Biochemist: The target is the triple tyrosine motif-containing protein from Clostridium perfringens: STVASLNVSGNKYVGSTLKMEATANPQTDTLYKLWVCDRSTDTWTVLSDWSSKNSIDYVPKKAGRYTFTVHVKHKNSSNVNEDDYKSMDVNVASPKSTVASLNVSGNKYVGSTLKMEATA

The starting binder is a nanobody, numbered sequentially along its chain: QVQLQESGGGLVQAGDSLRLSCAASGRTISNYAMGWFRQAPGKEREFVAASLAIREYGDSVKGRFTISRNNAKNTVYLQMNSLKPEDTAVYYCVADLIVGIGRVKFGSGNGYWGQGTQVTVSS

Backbone model:
């Protein structure tokens, strides 16, 4: 099996739900293992062990860079090692505490790392 | 029970390449994350490379070393290029079982370690 795609969608802010989704070739005979690394601690977590589940929700608790990785293998493989893998990085922002200048900005996004919510 | 046997160490000159092998017996390595640590005399052991979620390398060896495996031979390799005297150490193969959901740290838990193979890099 080979990875065809890996995507992480959702608002990239602390506390928001991110959706990790992967596809493979072949689409129907593939098992998936889903991982994430919090790069601030370089700590890997298995989000979903080997199964047909090719997506999962993840709620980051800290701002920073995360690496999402999918492993794929053919469903008939007794090997726990993957046939293929793919990674992508996601930057997760935290709310800024400069919200008090919010009315001045008028814009929903003023800096590079703003939260949707204006106050503390 | 998994037994790990490293080989391919030896004395080389700076700039040379060397390939270490780690042959596993007792069980297939299919259930294990595989990697390498090294330890120079009087130093703490140092992470070198692992095949975990991705292939990862210690900062001092990135770009020079490559981990790979041959599943048919139940063997893991460490290709070491552009060797430096500071790479001198005993190199250990490590097999660590990664099963289930949750946090993972390679080189801890109920893994298996080889006896090591000496690599000496002279200037």
């Amino acid at each position: 099996s080979t990875v065809a795609s890996l995507n992480v969608s959702g608002n990239k802010y602390v506390g928001s739900t991110l959706k990790m989704e992967a596809t493979a070739n072949p689409q129907t005979d593939t098992l998936y293992k889903l991982w994430v690394c919090d790069r601030s601690t370089d700590t890997w977590t298995v989000l979903s062990d080997w199964s047909s589940k090719n997506s999962i929700d993840y709620v980051p608790k800290k701002a920073g860079r995360y690496t999402f990785t999918v492993h794929v293998k053919h469903k008939n493989s007794s090997n726990v090692n993957e046939d293929d893998y793919k990674s992508m990085d996601v930057n997760v922002a935290s709310p800024k505490s400069t919200v008090a200048s919010l009315n001045v900005s008028g814009n929903k996004y003023v800096g590079s790392t703003l939260k949707m919510e204006a106050t503390a | 029970q998994v037994q790990l046997q490293e080989s391919g160490g030896g004395l080389v000159q700076a700039g040379d390449s060397l390939r270490l092998s780690c042959a596993a017996s007792g069980r297939t390595i299919s259930n294990y994350a595989m990697g390498w640590f090294r330890q120079a005399p009087g130093k703490e052991r140092e992470f070198v490379a692992a095949s975990l979620a991705i292939r990862e390398y210690g900062d001092s060896v990135k770009g020079r070393f490559t981990i790979s495996r041959n599943n048919a031979k139940n063997t893991v390799y460490l290709q070491m290029n552009s060797l430096k005297p500071e790479d001198t150490a005993v190199y250990y193969c490590v097999a660590d079982l990664i099963v289930g959901i949750g946090r993972v740290k390679f080189g801890s838990g109920n893994g298996y370690w080889g006896q090591g193979t000496q690599v000496t890099v002279s200037s």

Structural biologist: All the structures and outcomes here are model predictions, plausible but unverified by measurement.

Biochemist: Should the binder edits A53→P + G102→S go into the affinity-maturation round?

Structural biologist: No; they are predicted to undermine binding. In CDR2, A53 nestles against target W35, W44 and T69, with a backbone hydrogen bond to H71. Proline keeps all of that except T69, and its rigid ring may fit less well. In CDR3, serine 102 only grazes target W44 and T45, as glycine does. Binder N71 gains a hydrogen bond to target N81, but the starting design remains the incumbent.

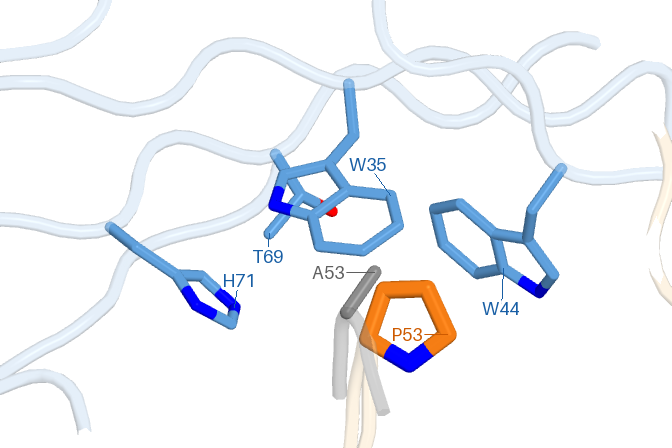
A53→P beside target W35, W44, T69 and H71, with the old side chain gray, the new one orange and target residues blue. The close-ups each come from a single predicted structure, whose polar contacts are dashed; the text counts only contacts that most of the models share.

Biochemist: Does I101→R + G102→A raise, lower or preserve binding?

Structural biologist: It is predicted to preserve it. CDR3 residue 101 merely brushes target V46 as either isoleucine or arginine. A102 gains a main-chain hydrogen bond with V46, and binder N71 again bonds to target N81, yet neither brings a clear advantage. The incumbent stays.

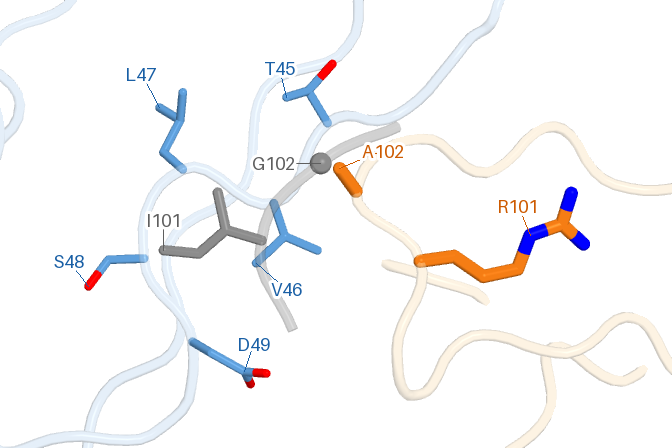
I101→R + G102→A near target T45, V46, L47, S48 and D49.

Biochemist: Would L52→N + G102→A help or hurt the interaction?

Structural biologist: Hurt, badly, in the prediction. This variant cannot be placed reliably on the target. G102→A was tolerated in the previous pair, so suspicion falls on L52→N. That CDR2 leucine lightly touches target W35, W44 and H71, and a polar amide probably suits those rings poorly.

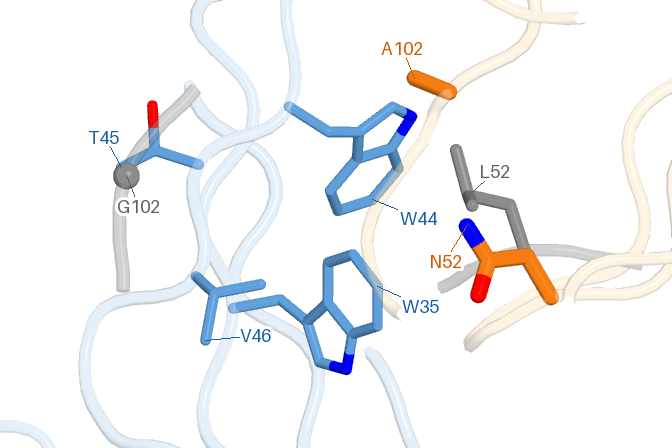
L52→N + G102→A laid onto the earlier design's pose, with target W35, W44, T45 and V46.

Biochemist: Is A53→I + E56→L worth taking into maturation?

Structural biologist: No; predicted binding falls sharply, and no trustworthy pose emerges. Isoleucine may crowd the spot that alanine fills against target W35, W44 and T69. Leucine, being uncharged, cannot make the salt bridge from CDR2's E56 to target R39. Either could be responsible.

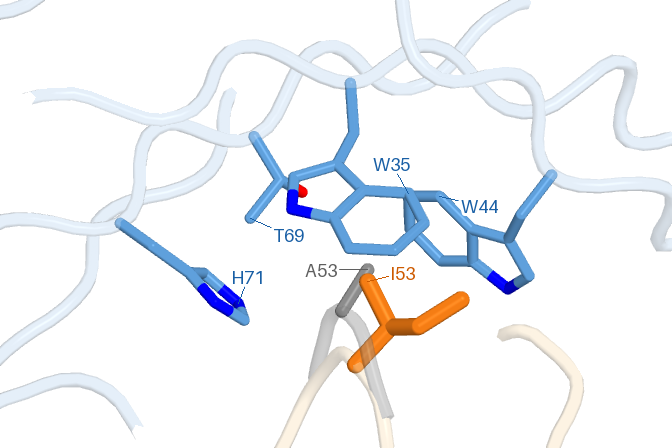
A53→I among target W35, W44, T69 and H71.

Biochemist: Which way does S30→V + L52→E move binding?

Structural biologist: Far down, by prediction, again without a dependable pose. In the incumbent, S30 of CDR1 just skims target V80 and N81, and I can't tell what valine does there. Glutamate at 52 would bring a charge beside the target's tryptophans, which echoes the trouble with asparagine.

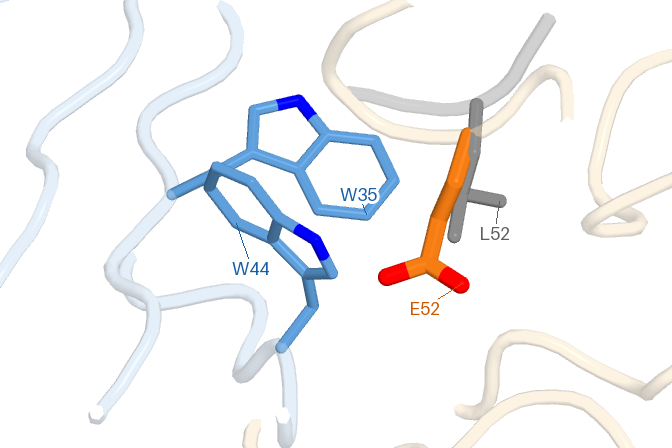
L52→E beside target W35 and W44.

Biochemist: Would S30→I + G102→K help or hurt?

Structural biologist: Help, the model says. Where serine hardly reached the target, I30 rests against the N79, V80 and N81 loop and makes a backbone hydrogen bond to N81. K102 forms the main-chain bond with target V46 that glycine lacked. Binder R103 also settles against target T45, and binder K105 bonds to the backbone of target T41. The larger hydrophobic side chain at 30 plausibly contributes, though the edits aren't separated. Both carry forward in the new incumbent.

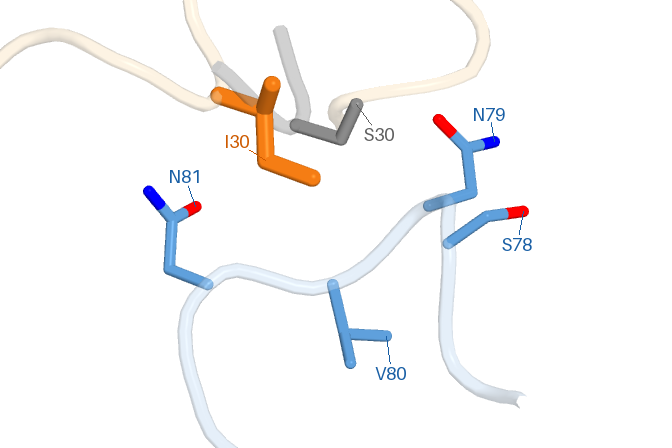
S30→I beside target S78, N79, V80 and N81.

Biochemist: Should L52→I + R103→D join them?

Structural biologist: Not as a pair; predicted binding drops. The incumbent's L52 lies against target W35 and W44, whereas isoleucine here retains only W44. In CDR3, aspartate trades the arginine's packing with target T43 and T45 for a hydrogen bond to T45, while binder K102 moves against T45. The lost packing may outweigh those gains.

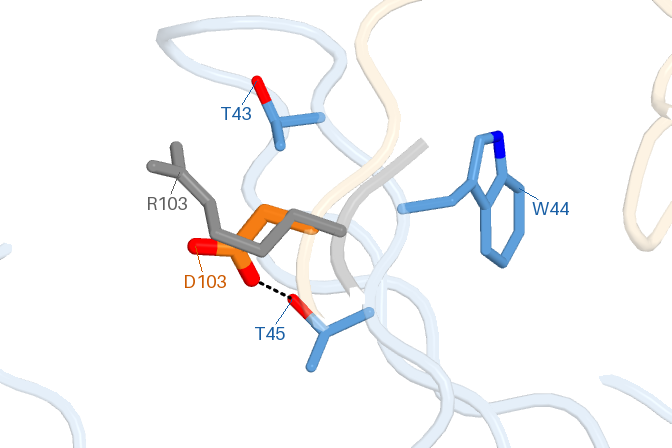
R103→D next to target T43, W44 and T45.

Biochemist: Does I29→L + D96→I raise, lower or preserve binding?

Structural biologist: It lowers predicted binding greatly. I29 in CDR1 only grazes target N81, leucine makes no lasting contact, and CDR3 position 96 makes none either way. The losses lie elsewhere: binder I30 leaves target N79, E56 loses a hydrogen bond to target W44, and R103 leaves target T45. I infer an indirect effect on loop shape.

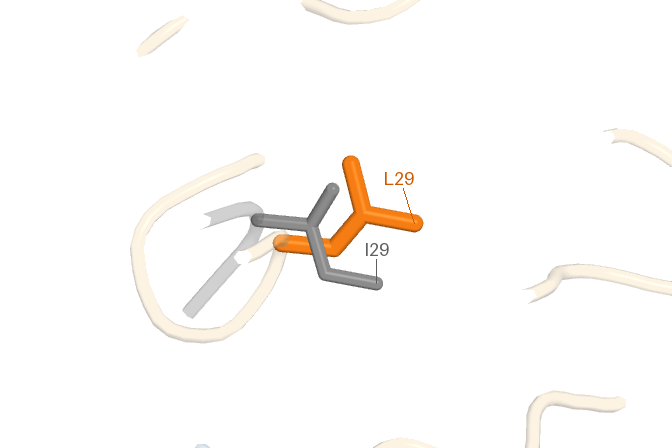
I29→L, with no target residue close enough to be drawn.

Biochemist: Would V99→N + G100→S help or hurt?

Structural biologist: Hurt considerably, as modelled. In the incumbent's CDR3, V99 brushes target D49 and G100 bonds to it through the backbone. The new residues land elsewhere: N99 lies against target W44 with a main-chain bond, and S100 bonds to the backbone of target D42. Meanwhile binder I30, E56 and R103 lose the same contacts as in the last variant. Glycine may permit a loop shape that serine disfavors.

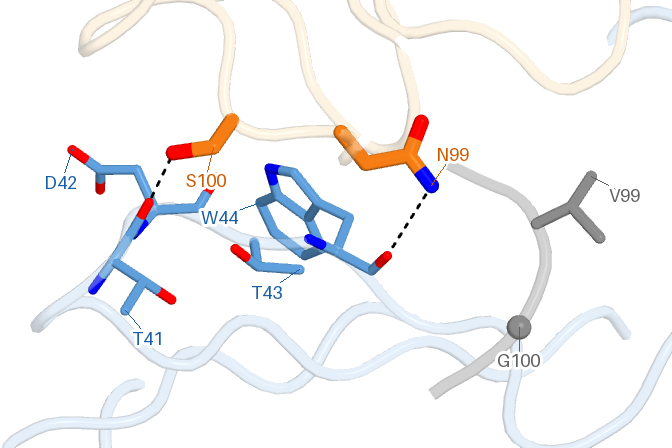
V99→N + G100→S with the old binder laid onto the new pose, near target T41, D42, T43 and W44.

Biochemist: Does L52→I + V104→A belong in the maturation round?

Structural biologist: No; it is expected to weaken binding severely. I52 again holds target W44 but not W35. V104 in CDR3 pairs its backbone with W44, whereas alanine only skims target D42. The pose shifts, binder I30 leaves target N79 and V80, and E56 loses its bond to W44. Valine's preference for extended backbone may help hold that pairing.

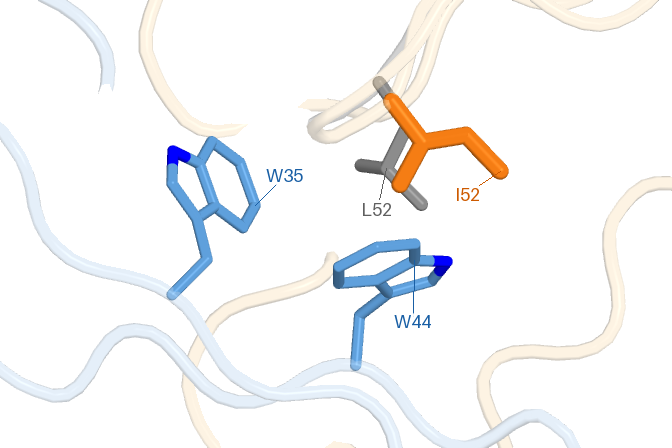
L52→I beside target W35 and W44.

Biochemist: What does I30→E + R103→L do to binding?

Structural biologist: It lowers it steeply in the prediction. Glutamate gives up isoleucine's hold on the target's N79–N81 loop. L103 leaves target T43 and T45 for a backbone pairing with W44, while binder K102 and V104 lose their pairings and E56 its bond to W44. CDR3 appears to slip out of register. New contacts from binder R55 and K105, to target Y85 and D42 respectively, don't compensate.

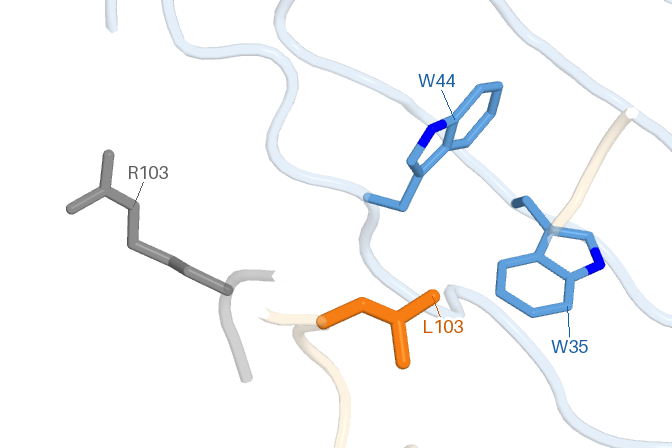
R103→L with the old binder laid onto the new pose, near target W35 and W44.

Biochemist: Would A53→V + I98→Q help or hurt?

Structural biologist: Hurt a great deal, by prediction. Valine keeps alanine's contacts and also leans against target H71. But I98 in CDR3 covers target W35 and makes a backbone bond to K33, and glutamine sustains neither. Binder L52 loses W35 too, while I30 loses target N79 and E56 its bond to W44. Removing hydrophobic cover from W35 is a plausible cause, although valine could also be nudging CDR2.

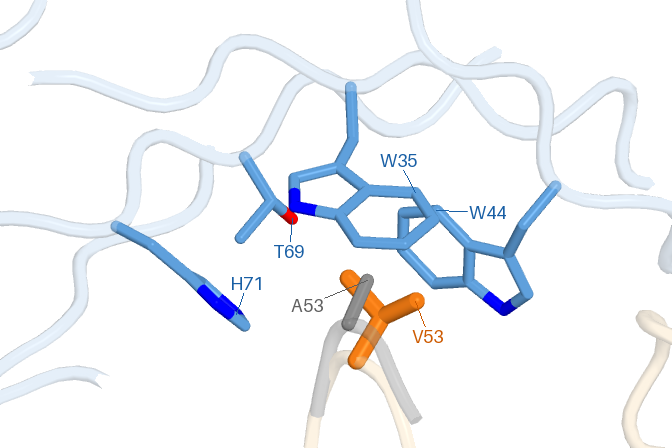
A53→V among target W35, W44, T69 and H71.

Biochemist: Should L52→I + D96→I go into maturation?

Structural biologist: Yes; the pair is predicted to boost binding. This time I52 meets both target W35 and W44, as leucine does. Residue 96 still stays off the target, and binder I30 and R103 actually give up target V80 and T45 respectively. The contacts don't explain the gain. Both edits appeared earlier in weaker variants, so their value seems to depend on context. This becomes the incumbent.

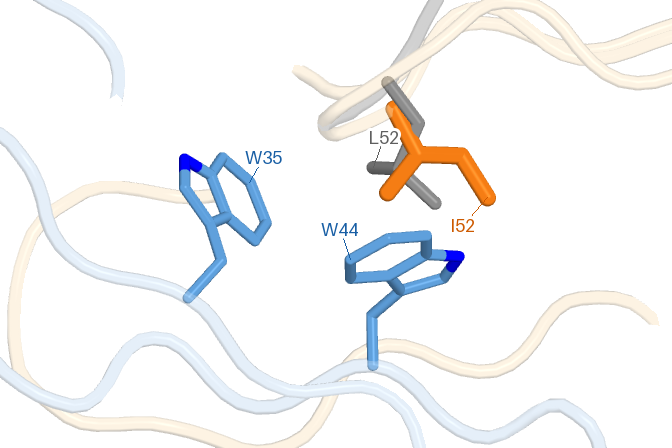
L52→I next to target W35 and W44.

Biochemist: Does I98→L + V104→N raise, lower or preserve binding?

Structural biologist: It lowers computed binding by a wide margin. L98 still covers target W35 but lacks the backbone bond to K33, and N104 loses valine's pairing with target W44. Binder I52 leaves W35, and I30 leaves target N79 and N81, despite a new salt bridge from binder R55 to target E82. Both original side chains are β-branched, which may brace CDR3.

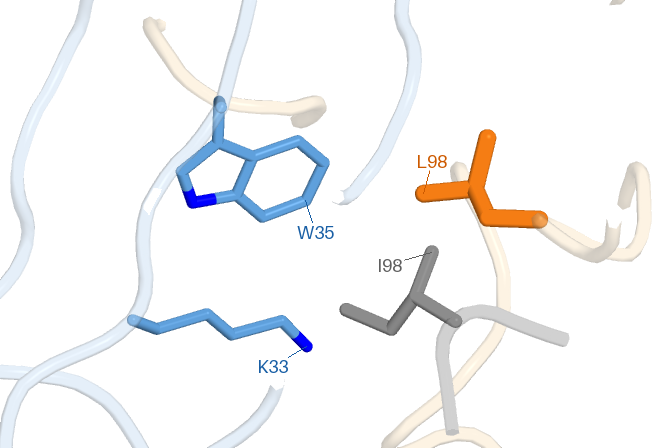
I98→L beside target K33 and W35.

Biochemist: Would I52→Y + E56→I help or hurt?

Structural biologist: Hurt severely, in the model, which finds no credible binding arrangement. Tyrosine may be too bulky for isoleucine's place against target W35 and W44. E56 lies against W44, hydrogen-bonds to it and forms the salt bridge with target R39. Isoleucine can supply neither polar interaction.

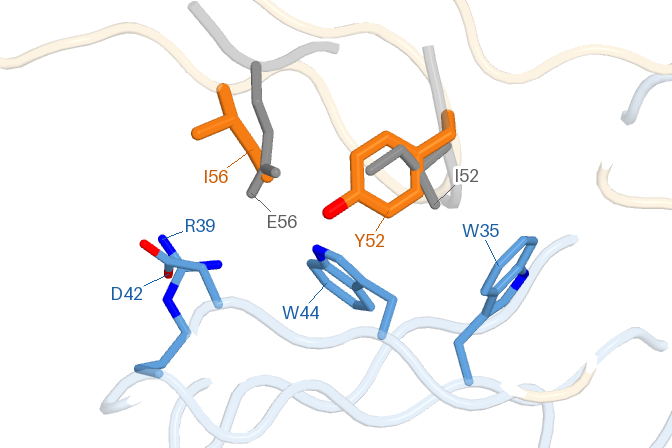
I52→Y + E56→I with target W35, R39, D42 and W44.

Biochemist: Is A53→P + K105→R one for the maturation round?

Structural biologist: No; predicted binding falls a long way. In CDR3, arginine reproduces lysine's contact with target T43 and its bond to the T41 backbone. Proline again loses target T69, which binder I54 picks up. Binder I52 leaves target W44, and I30 and N71 lose hydrogen bonds to the target's N79–N81 loop. Proline is the likelier cause, given its earlier appearance, but it isn't isolated.

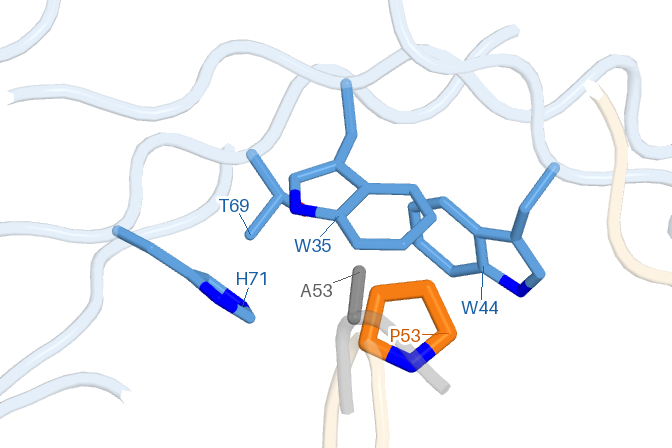
A53→P beside target W35, W44, T69 and H71.

Biochemist: Does R103→D + G111→D raise, lower or preserve binding?

Structural biologist: It is predicted to raise it. This incumbent's R103 rests only against target T43. Aspartate keeps that contact and adds a hydrogen bond to T45, whose hydroxyl is a natural partner for a carboxylate. In the earlier R103→D variant, that bond came with the loss of T43, which may explain the difference. CDR3 residue 111 has no persistent target contact before or after, but could act indirectly. Both edits enter the incumbent.

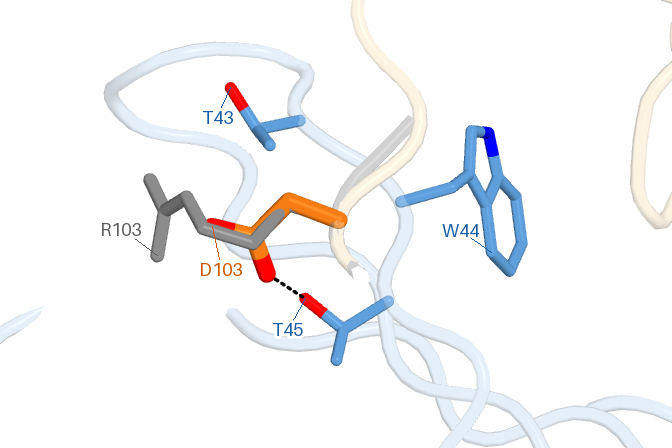
R103→D beside target T43, W44 and T45.

Biochemist: Would V99→T + K105→R help or hurt?

Structural biologist: Neither, really, as predicted. Threonine resembles valine in shape and likewise just grazes target K33 and D49. R105 loses lysine's bond to the target T41 backbone and only brushes T43, at no evident cost. The incumbent stays.

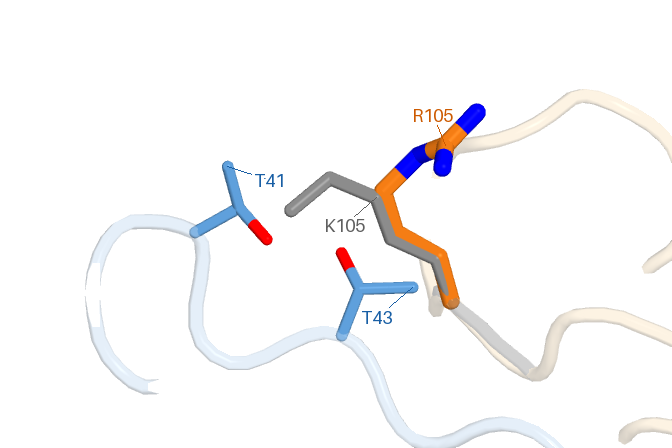
K105→R near target T41 and T43.

Biochemist: Which design is best overall?

Structural biologist: The one carrying S30→I + L52→I + D96→I + G102→K + R103→D + G111→D. Its predicted binding is far better than the starting design's, and its interface is modelled with confidence.

Its sequence is: QVQLQESGGGLVQAGDSLRLSCAASGRTIINYAMGWFRQAPGKEREFVAASIAIREYGDSVKGRFTISRNNAKNTVYLQMNSLKPEDTAVYYCVAILIVGIKDVKFGSGNDYWGQGTQVTVSS

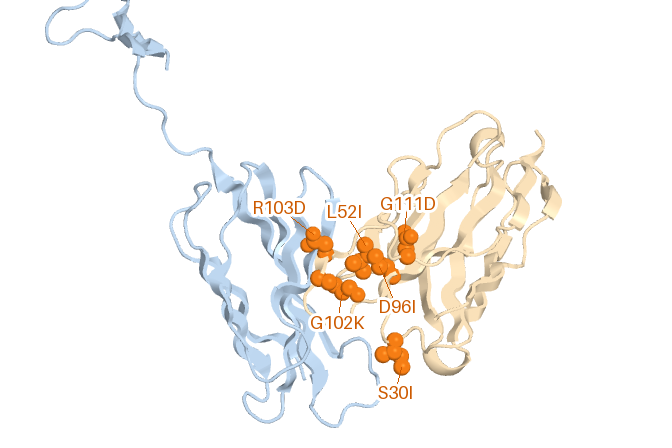
The whole final complex, with the target pale blue, the binder pale orange and side chains that differ from the start as orange spheres.

Biochemist: What does this target want from a binder?

Structural biologist: The predictions favor aliphatic cover for target W35 and W44. That means leucine or isoleucine at binder 52, a small alanine at 53, and I98 over W35, with I54 lying against W44 and target Y85. They also favor glutamate at binder 56, serving both target R39 and W44.

CDR3 binds largely through its backbone: I98 to target K33, G100 to D49, K102 to V46 and V104 to W44. The favored loop has β-branched residues at 98 and 104, glycine at 100, and aspartate at 103 where it can reach target T45 while keeping T43. Binder I30 and N71 hold target N81. Binder 101 and 105 seem more forgiving, as does threonine at 99.

Since every edit came in a pair, the warnings are inferences. The predictions argue against polar or aromatic residues at 52, proline or larger side chains at 53, hydrophobic replacements at 56, glutamate at 30, and changes that pull CDR3 out of register with the target's W44–V46 strand.